Target, the bacterial XisI protein: MDKVAKYKSIVRQITIETGKLGERPDDQVKSQIILDDERGHYLLYFNGWRGSKRTYGCYLHIDVNNDGKVWVHYDGTDLRIAEQLVELSIPKSDIVLGFISPIRREDTGFAIS

Starting design, a 92-residue minibinder: GSSYTFDLEELKKGPVLEPIQAGGNPFLLRIELVEDGVEIRLTILTEGVRLPAVTVSEEEFQEFYKKLMEMEEKDASKEEIVKAYEELVKAN

A model of the two together, with the target as the first chain:
Amino acid sequence: MDKVAKYKSIVRQITIETGKLGERPDDQVKSQIILDDERGHYLLYFNGWRGSKRTYGCYLHIDVNNDGKVWVHYDGTDLRIAEQLVELSIPKSDIVLGFISPIRREDTGFAIS
Amino acid sequence: GSSYTFDLEELKKGPVLEPIQAGGNPFLLRIELVEDGVEIRLTILTEGVRLPAVTVSEEEFQEFYKKLMEMEEKDASKEEIVKAYEELVKAN
């Protein structure tokens, strides 16, 4: 399994497991797990209505690019997703914190791009 | 109105991510059972801003959860929700 395929497998697993934590018993607002293995897009959305309140938004977005970089574009989960990727053997040099401005990425210890 | 009580048994299986939508703003509340209570952290999703985490008793959590759900129902502003959360943090 090449590096990109390995990273997609890891990111897919984290996305599914994290999405389950957003499942609510009343089923009014869904935790939608969106997996595009071909293009390397992995997203979690809340989507639904709680009474009259429209509840909709992305709460996780990770890309696995063909250059072997894993981009954490957004992590609203407070579950330290980038650190979990490291624990699952993706080196920090292959992870980009996309939610941090390019200028500030130099200070994170993760990849700049 | 509805009675807003969180099922604490859910927390025995791991963290819960609760969406909140009010005043045109999506939030995410992480809820987690820890040794000395319930740890929570509120994130303002549109801004990616995590407020400070706080650990509260189960009773305090239920009171805050009810308040938060009532604020959502009344379409409270982002500022009102953040203020309520920050008051909880200061009290603990």

The site on XisI spans several strands, part of a helix and nearby loops. It offers nonpolar surface at Leu21, Phe46, Tyr59, Tyr74 and Leu79, positive charges at Arg24, Arg50 and Lys53, and negative charges at Asp75 and Asp78. Structures and outcomes here are predictions from modeled interfaces, not measurements. Each variant makes substitutions in the binder and is compared with the baseline, the best design up to that point.

The first variant combines L17D, E18I and R30L. Binder Leu17 lies against target Leu21, Tyr59, Thr77 and Leu79, Glu18 pairs with target Arg24 and Arg50, and Arg30 pairs with target Asp78. Predicted affinity is far lower, and no reliable pose emerges. Placing a carboxylate among nonpolar groups while removing salt bridges is probably costly on both counts.

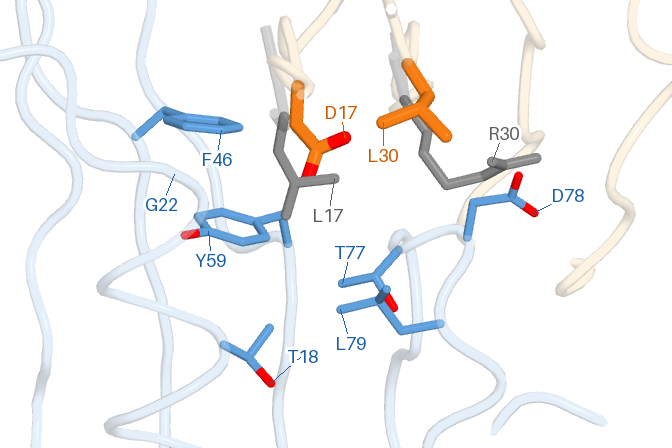
L17D and R30L near target Tyr59, Asp78 and Leu79, with old side chains gray, new ones orange and target residues blue. Each close-up shows one of several predicted models, with close polar atoms joined by dashes; a bond that most other predictions lack is treated as absent in the text.

L45P changes a loop leucine that touches target Tyr59, Tyr74 and Gly76. The variant scores below the baseline. Proline keeps the backbone hydrogen bond to target Tyr74 but loses the other two partners, and binder Arg50 no longer bonds to the backbone of target Asp75. The rigid ring may seat the loop less well.

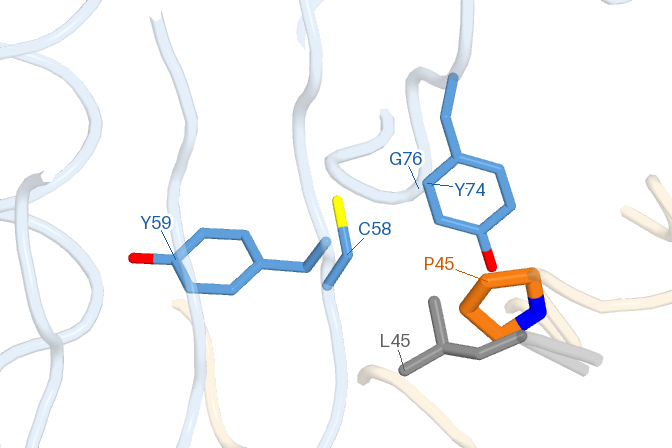
L45P beside target Tyr59, Tyr74 and Gly76.

V16Y, F27L and L45R alter the same leucine along with two strand residues: Val16 grazes target Leu21 and Arg24, and Phe27 has no lasting contact. This combination scores far below the baseline. Tyr16 meets target Arg24, but binder Glu10 loses its salt bridge there, and Arg45 retains only target Tyr74. Either disturbance could contribute.

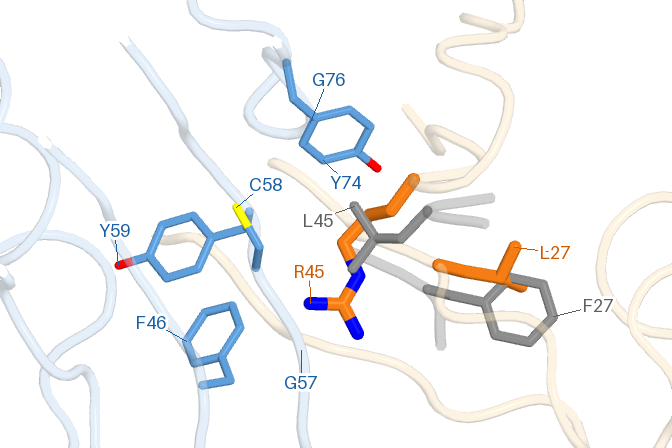
L45R and F27L with target Phe46, Tyr59, Tyr74 and Gly76.

Q21F replaces a strand glutamine resting against target Arg54 and Thr55. Predicted affinity is essentially unchanged, and the substitution is not kept. The ring touches only target Thr55, so its extra nonpolar surface seems to go unused.

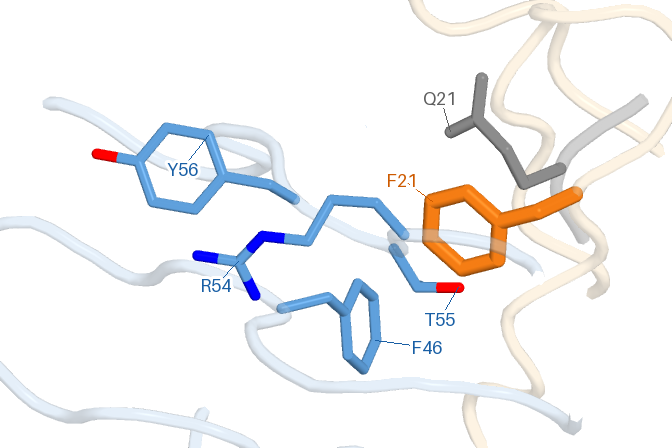
Q21F beside target Arg54, Thr55 and Tyr56.

In P15R, a loop proline that contacts target Leu79 becomes arginine. The result is a lower predicted affinity. Arginine reaches the same leucine, so the contacts do not explain the drop.

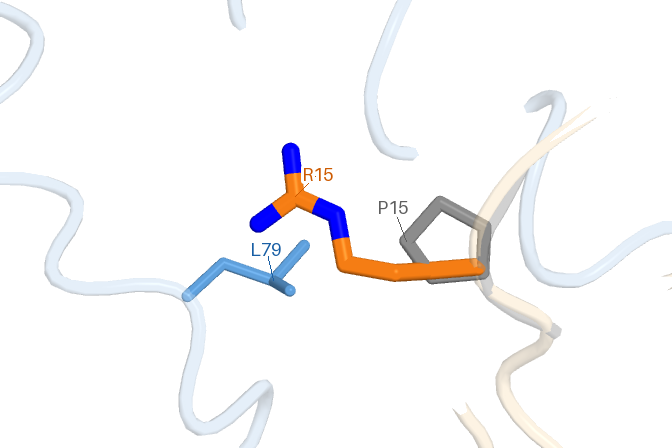
P15R next to target Leu79.

P15L puts a nonpolar side chain at that position beside target Leu79. It scores far below the baseline, with no dependable placement of the binder. Since both a charged and a nonpolar replacement lose ground, proline's restraint on the backbone may be what matters just before the first strand.

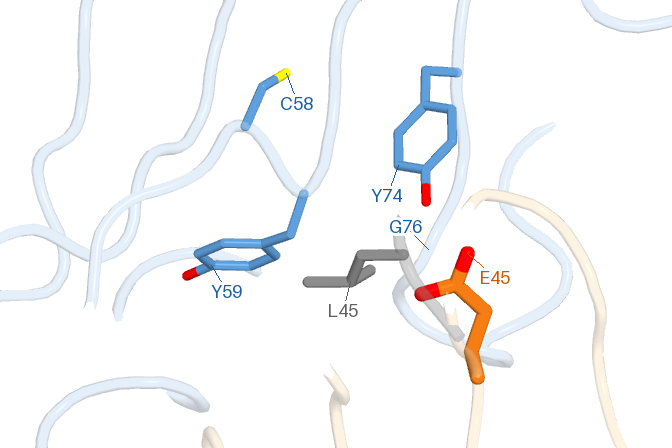
P15L with target Leu21 and Leu79.

E18A, Q21I and L45E come together. Glu18 bridges to target Arg24 and Arg50, Gln21 touches target Arg54 and Thr55, and Leu45 meets target Tyr59, Tyr74 and Gly76. Predicted affinity is much lower, and the pose is uncertain. Alanine cannot form the salt bridges, and Glu45 would bring negative charge toward an acidic target loop; both are plausible costs.

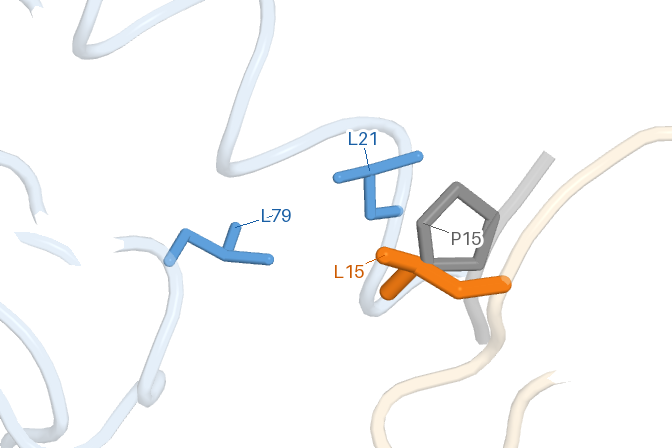
L45E, laid onto the earlier design's pose, near target Tyr59, Tyr74 and Gly76.

E18D, R41V and E72D each change a salt-bridging residue: Glu18 pairs with target Arg24 and Arg50, Arg41 with target Asp78, and helical Glu72 with target Arg50. The variant scores below the baseline. Asp18 preserves its pairings, whereas Val41 offers only uncharged contact and the shorter Asp72 loses its partner. The bridges lost at 41 and 72 are the likelier cause, though binder Arg50 also gives up its bond to the backbone of target Asp75.

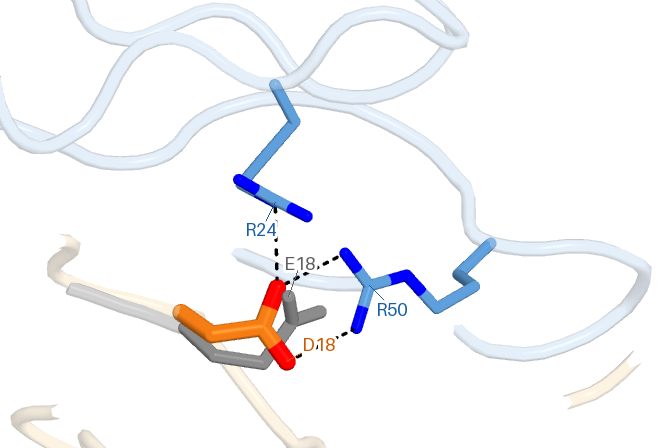
E18D with target Arg24 and Arg50.

P26Q replaces a proline in the second strand that only brushes target Tyr56. Predicted affinity is higher, and this variant becomes the baseline. Gln26 hydrogen-bonds to the backbone of target Tyr56, something proline's side chain cannot do. That bond, perhaps with a more regular strand, appears to outweigh binder Gln21 drawing away from target Arg54 and Thr55.

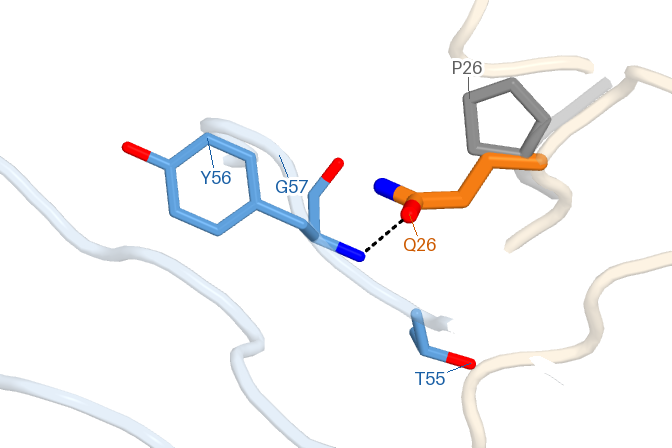
P26Q alongside target Thr55, Tyr56 and Gly57.

F6Q, Q26N and L45F modify Phe6, which skims target Arg24, the newly bonded Gln26, and Leu45 at target Tyr59, Tyr74 and Gly76. Together they score far below the baseline. Asn26 loses the hydrogen bond, probably because it is one carbon shorter. Phe45, like proline and arginine before it, holds only target Tyr74. The two losses cannot be weighed separately.

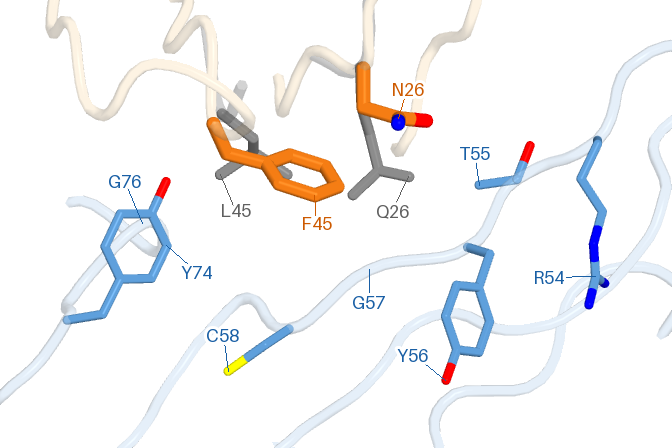
L45F and Q26N with target Tyr56, Cys58, Tyr74 and Gly76.

G48N adds a side chain to a fourth-strand glycine in faint contact with target Tyr74. It scores level with the baseline and is set aside. Asn48 settles against that tyrosine, apparently with little net benefit.

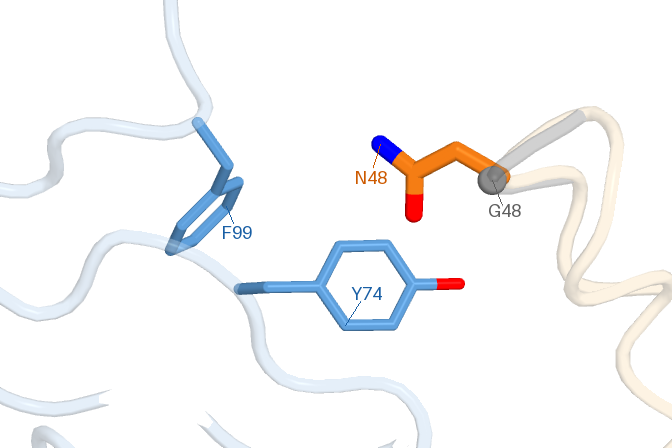
G48N near target Tyr74 and Phe99.

The next variant carries Q21M, L45S and R50W. Gln21 now lies loosely by target Lys53, Arg54 and Thr55, Leu45 still meets target Tyr59, Tyr74 and Gly76, and binder Arg50 bonds to the backbone of target Asp75 and pairs with Asp78. The variant scores above the baseline, and all three substitutions are carried forward.

Met21 lies along target Thr55 and Tyr56, with a backbone hydrogen bond to Lys53. Ser45 keeps the bond to target Tyr74, stays against Gly76 and adds a bond to that glycine's backbone. Trp50 covers target Thr77, Asp78 and Arg80 and bonds to the Thr77 backbone. A small hydroxyl and a broad indole may suit this loop well enough to offset a lost salt bridge and looser packing at binder Pro15 and Leu17, but no single substitution can be credited.

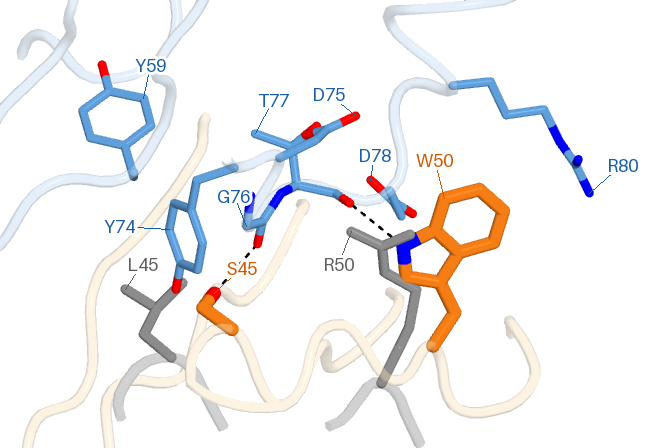
R50W and L45S with target Tyr74, Gly76, Thr77, Asp78 and Arg80.

T46D, G48N and A53L affect residues with little hold on XisI: Thr46 grazes target Tyr74, and Gly48 and Ala53 have no persistent partner. Predicted affinity is higher, making this the new baseline. Asp46 forms a backbone hydrogen bond to target Tyr74, Asn48 reaches target Phe99, and Leu53 stays out of contact. Trp50 no longer lies against target Thr77 but keeps its bond there. G48N alone is neutral on the earlier baseline, so the gain may come from the other substitutions or from its changed surroundings.

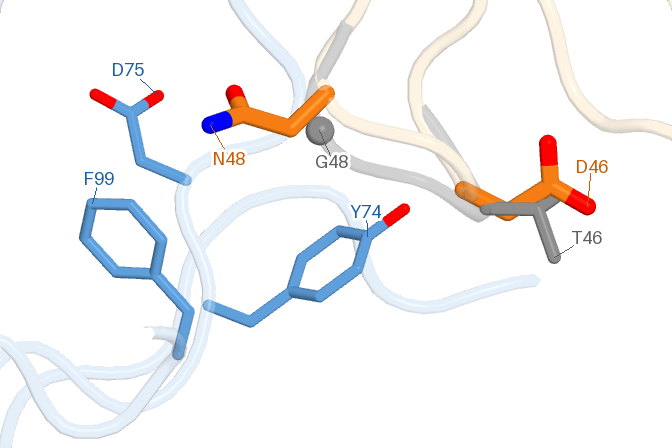
T46D and G48N with target Tyr74, Asp75 and Phe99.

P15I, L28A and R41Y replace Pro15, now lightly touching target Leu21, Leu28, which sits among target Phe46, Tyr59 and Thr77, and Arg41, a partner of target Asp78. The variant scores far below the baseline and yields no convincing pose. Alanine probably leaves a gap by the aromatic rings, on top of the lost proline and salt bridge.

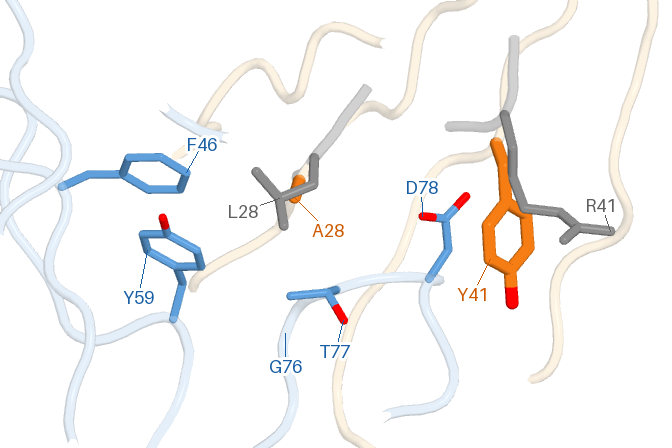
L28A and R41Y with target Phe46, Tyr59, Thr77 and Asp78.

L17F enlarges a strand residue that now contacts only target Leu21, through packing and a bond between backbones. Predicted affinity is about the same, so leucine stays. Phe17 keeps these interactions and adds target Gly22, Tyr59, Thr77 and Leu79, but binder Leu28 loses target Tyr59. The ring may simply redistribute the packing.

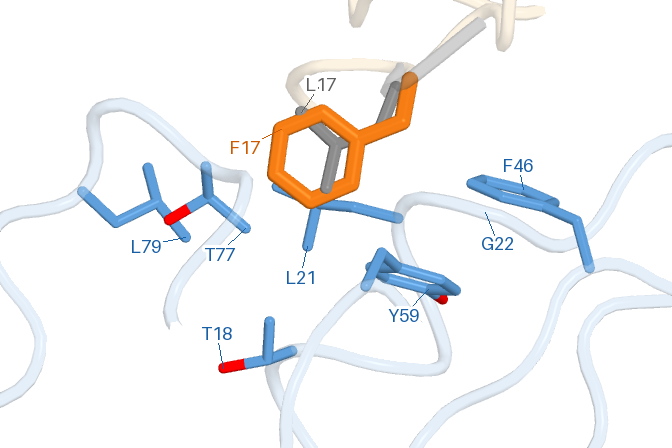
L17F among target Leu21, Gly22, Tyr59, Thr77 and Leu79.

E18R, M21Q and R30A change Glu18, paired with target Arg24 and Arg50, Met21, at target Lys53 and Thr55, and Arg30, paired with target Asp78. A far lower predicted affinity follows, and the binder cannot be placed reliably. Arg18 would face two positive side chains, so repulsion is a likely contributor, as is the bridge that Ala30 cannot make.

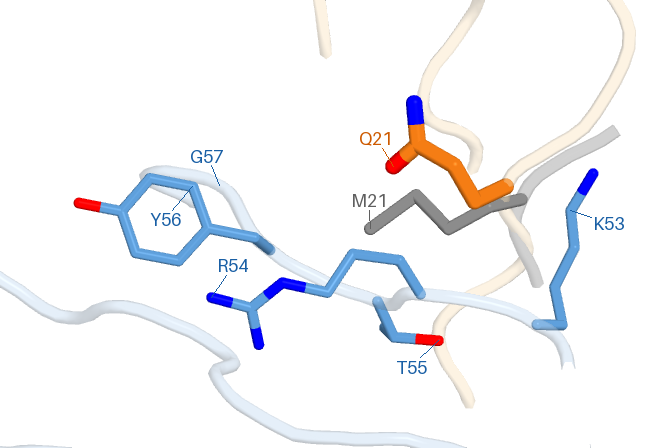
M21Q beside target Lys53, Arg54, Thr55 and Tyr56.

F6Q, T43K and D46I are tried together. Phe6 now rests on target Arg24, Thr43 skims target Gly76, Thr77 and Asp78, and the Asp46 backbone bonds to target Tyr74. This variant scores far below the baseline. Gln6 gains a hydrogen bond to target Arg24 and Lys43 one to the backbone of target Asp75. However, Ile46 disengages, binder Glu10 loses target Arg24, and binder Leu28 loses target Tyr59. The new bonds seem not to repay these losses.

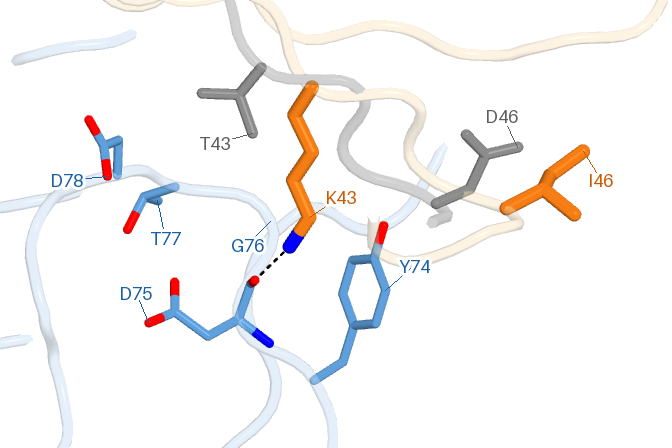
T43K and D46I along target residues Tyr74 to Asp78.

T43I, E72V and D75K alter the same lightly engaged threonine and two acidic residues. Glu72 pairs with target Arg50 and touches Lys53, while binder Asp75 pairs with that lysine. Predicted affinity is much lower, with no trustworthy pose. Removing two negative charges and adding a positive one probably spoils the match to this basic patch.

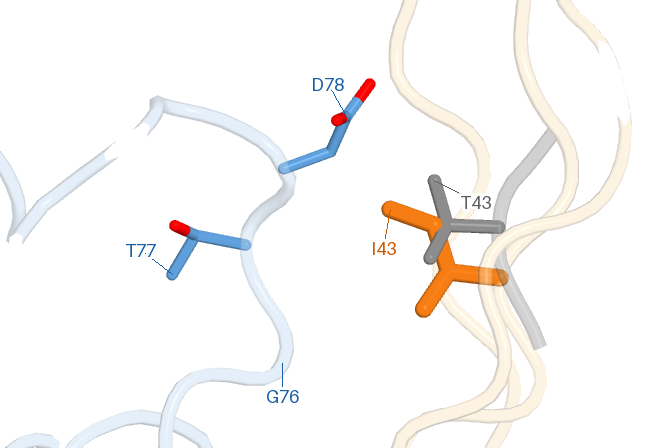
T43I near target Gly76, Thr77 and Asp78.

D75K on its own reverses the charge that pairs with target Lys53. It scores far below the baseline. Lys75 makes only glancing contact with that lysine, and packing loosens between binder Glu72 and target Arg50 and between binder Glu10 and target Arg24. Turning attraction into repulsion is the likely reason, and could account for much of the preceding variant's drop.

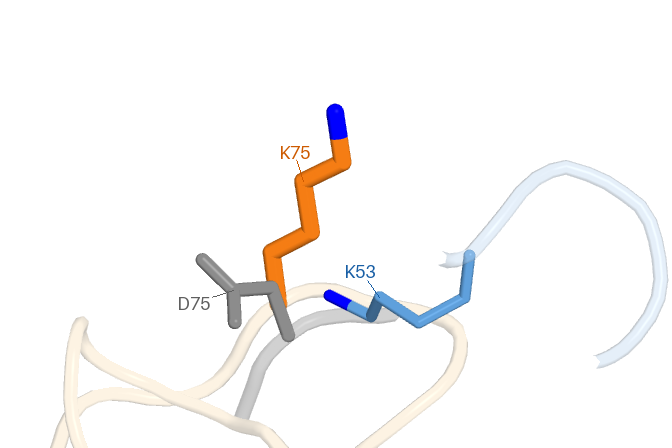
D75K next to target Lys53.

The best design overall carries Q21M, P26Q, L45S, T46D, G48N, R50W and A53L. Its interface is modeled with confidence, and its predicted affinity is far higher than that of the starting design.

Final design: GSSYTFDLEELKKGPVLEPIMAGGNQFLLRIELVEDGVEIRLTISDENVWLPLVTVSEEEFQEFYKKLMEMEEKDASKEEIVKAYEELVKAN

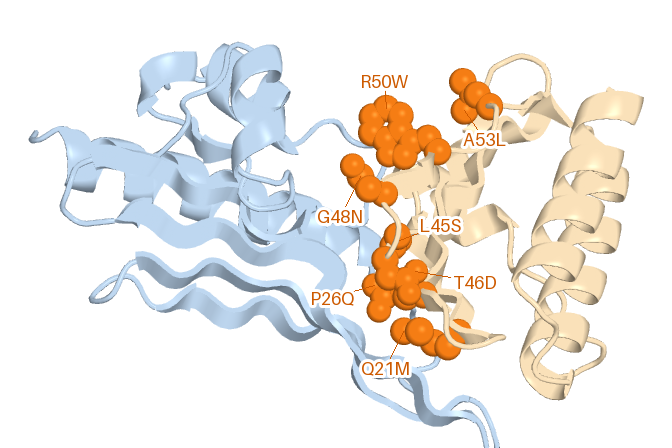
The whole final complex, with the target pale blue, the binder pale orange and side chains that differ from the start as orange spheres.

The predictions favor a binder that matches the charges of XisI. Acidic residues at binder positions 10, 18, 72 and 75 face target Arg24, Arg50 and Lys53, while binder Arg30 and Arg41 meet target Asp78. Nonpolar contact comes from binder Leu17 at target Leu21, where phenylalanine does about as well, and from binder Pro19 and Leu28 around target Phe46.

They also favor hydrogen bonds to the target's backbone. Glutamine at binder position 26 is the one gain shown in isolation, and in the final design it bonds to target Cys58. Binder Met21, Ser45 and Trp50 are supported as a group, supplying a flexible nonpolar chain by target Thr55, a small hydroxyl by target Gly76 and an aromatic donor by target Thr77. Binder Asp46, Asn48 and Leu53 likewise earn their place as a set.

The clearest changes to avoid in the binder are lysine at 75, replacement of Pro15 and proline at 45. Evidence from combined substitutions also argues against bulky or charged residues at 45, shorter side chains at 26 or 28, and removal of the charges at 18, 30, 41 or 72.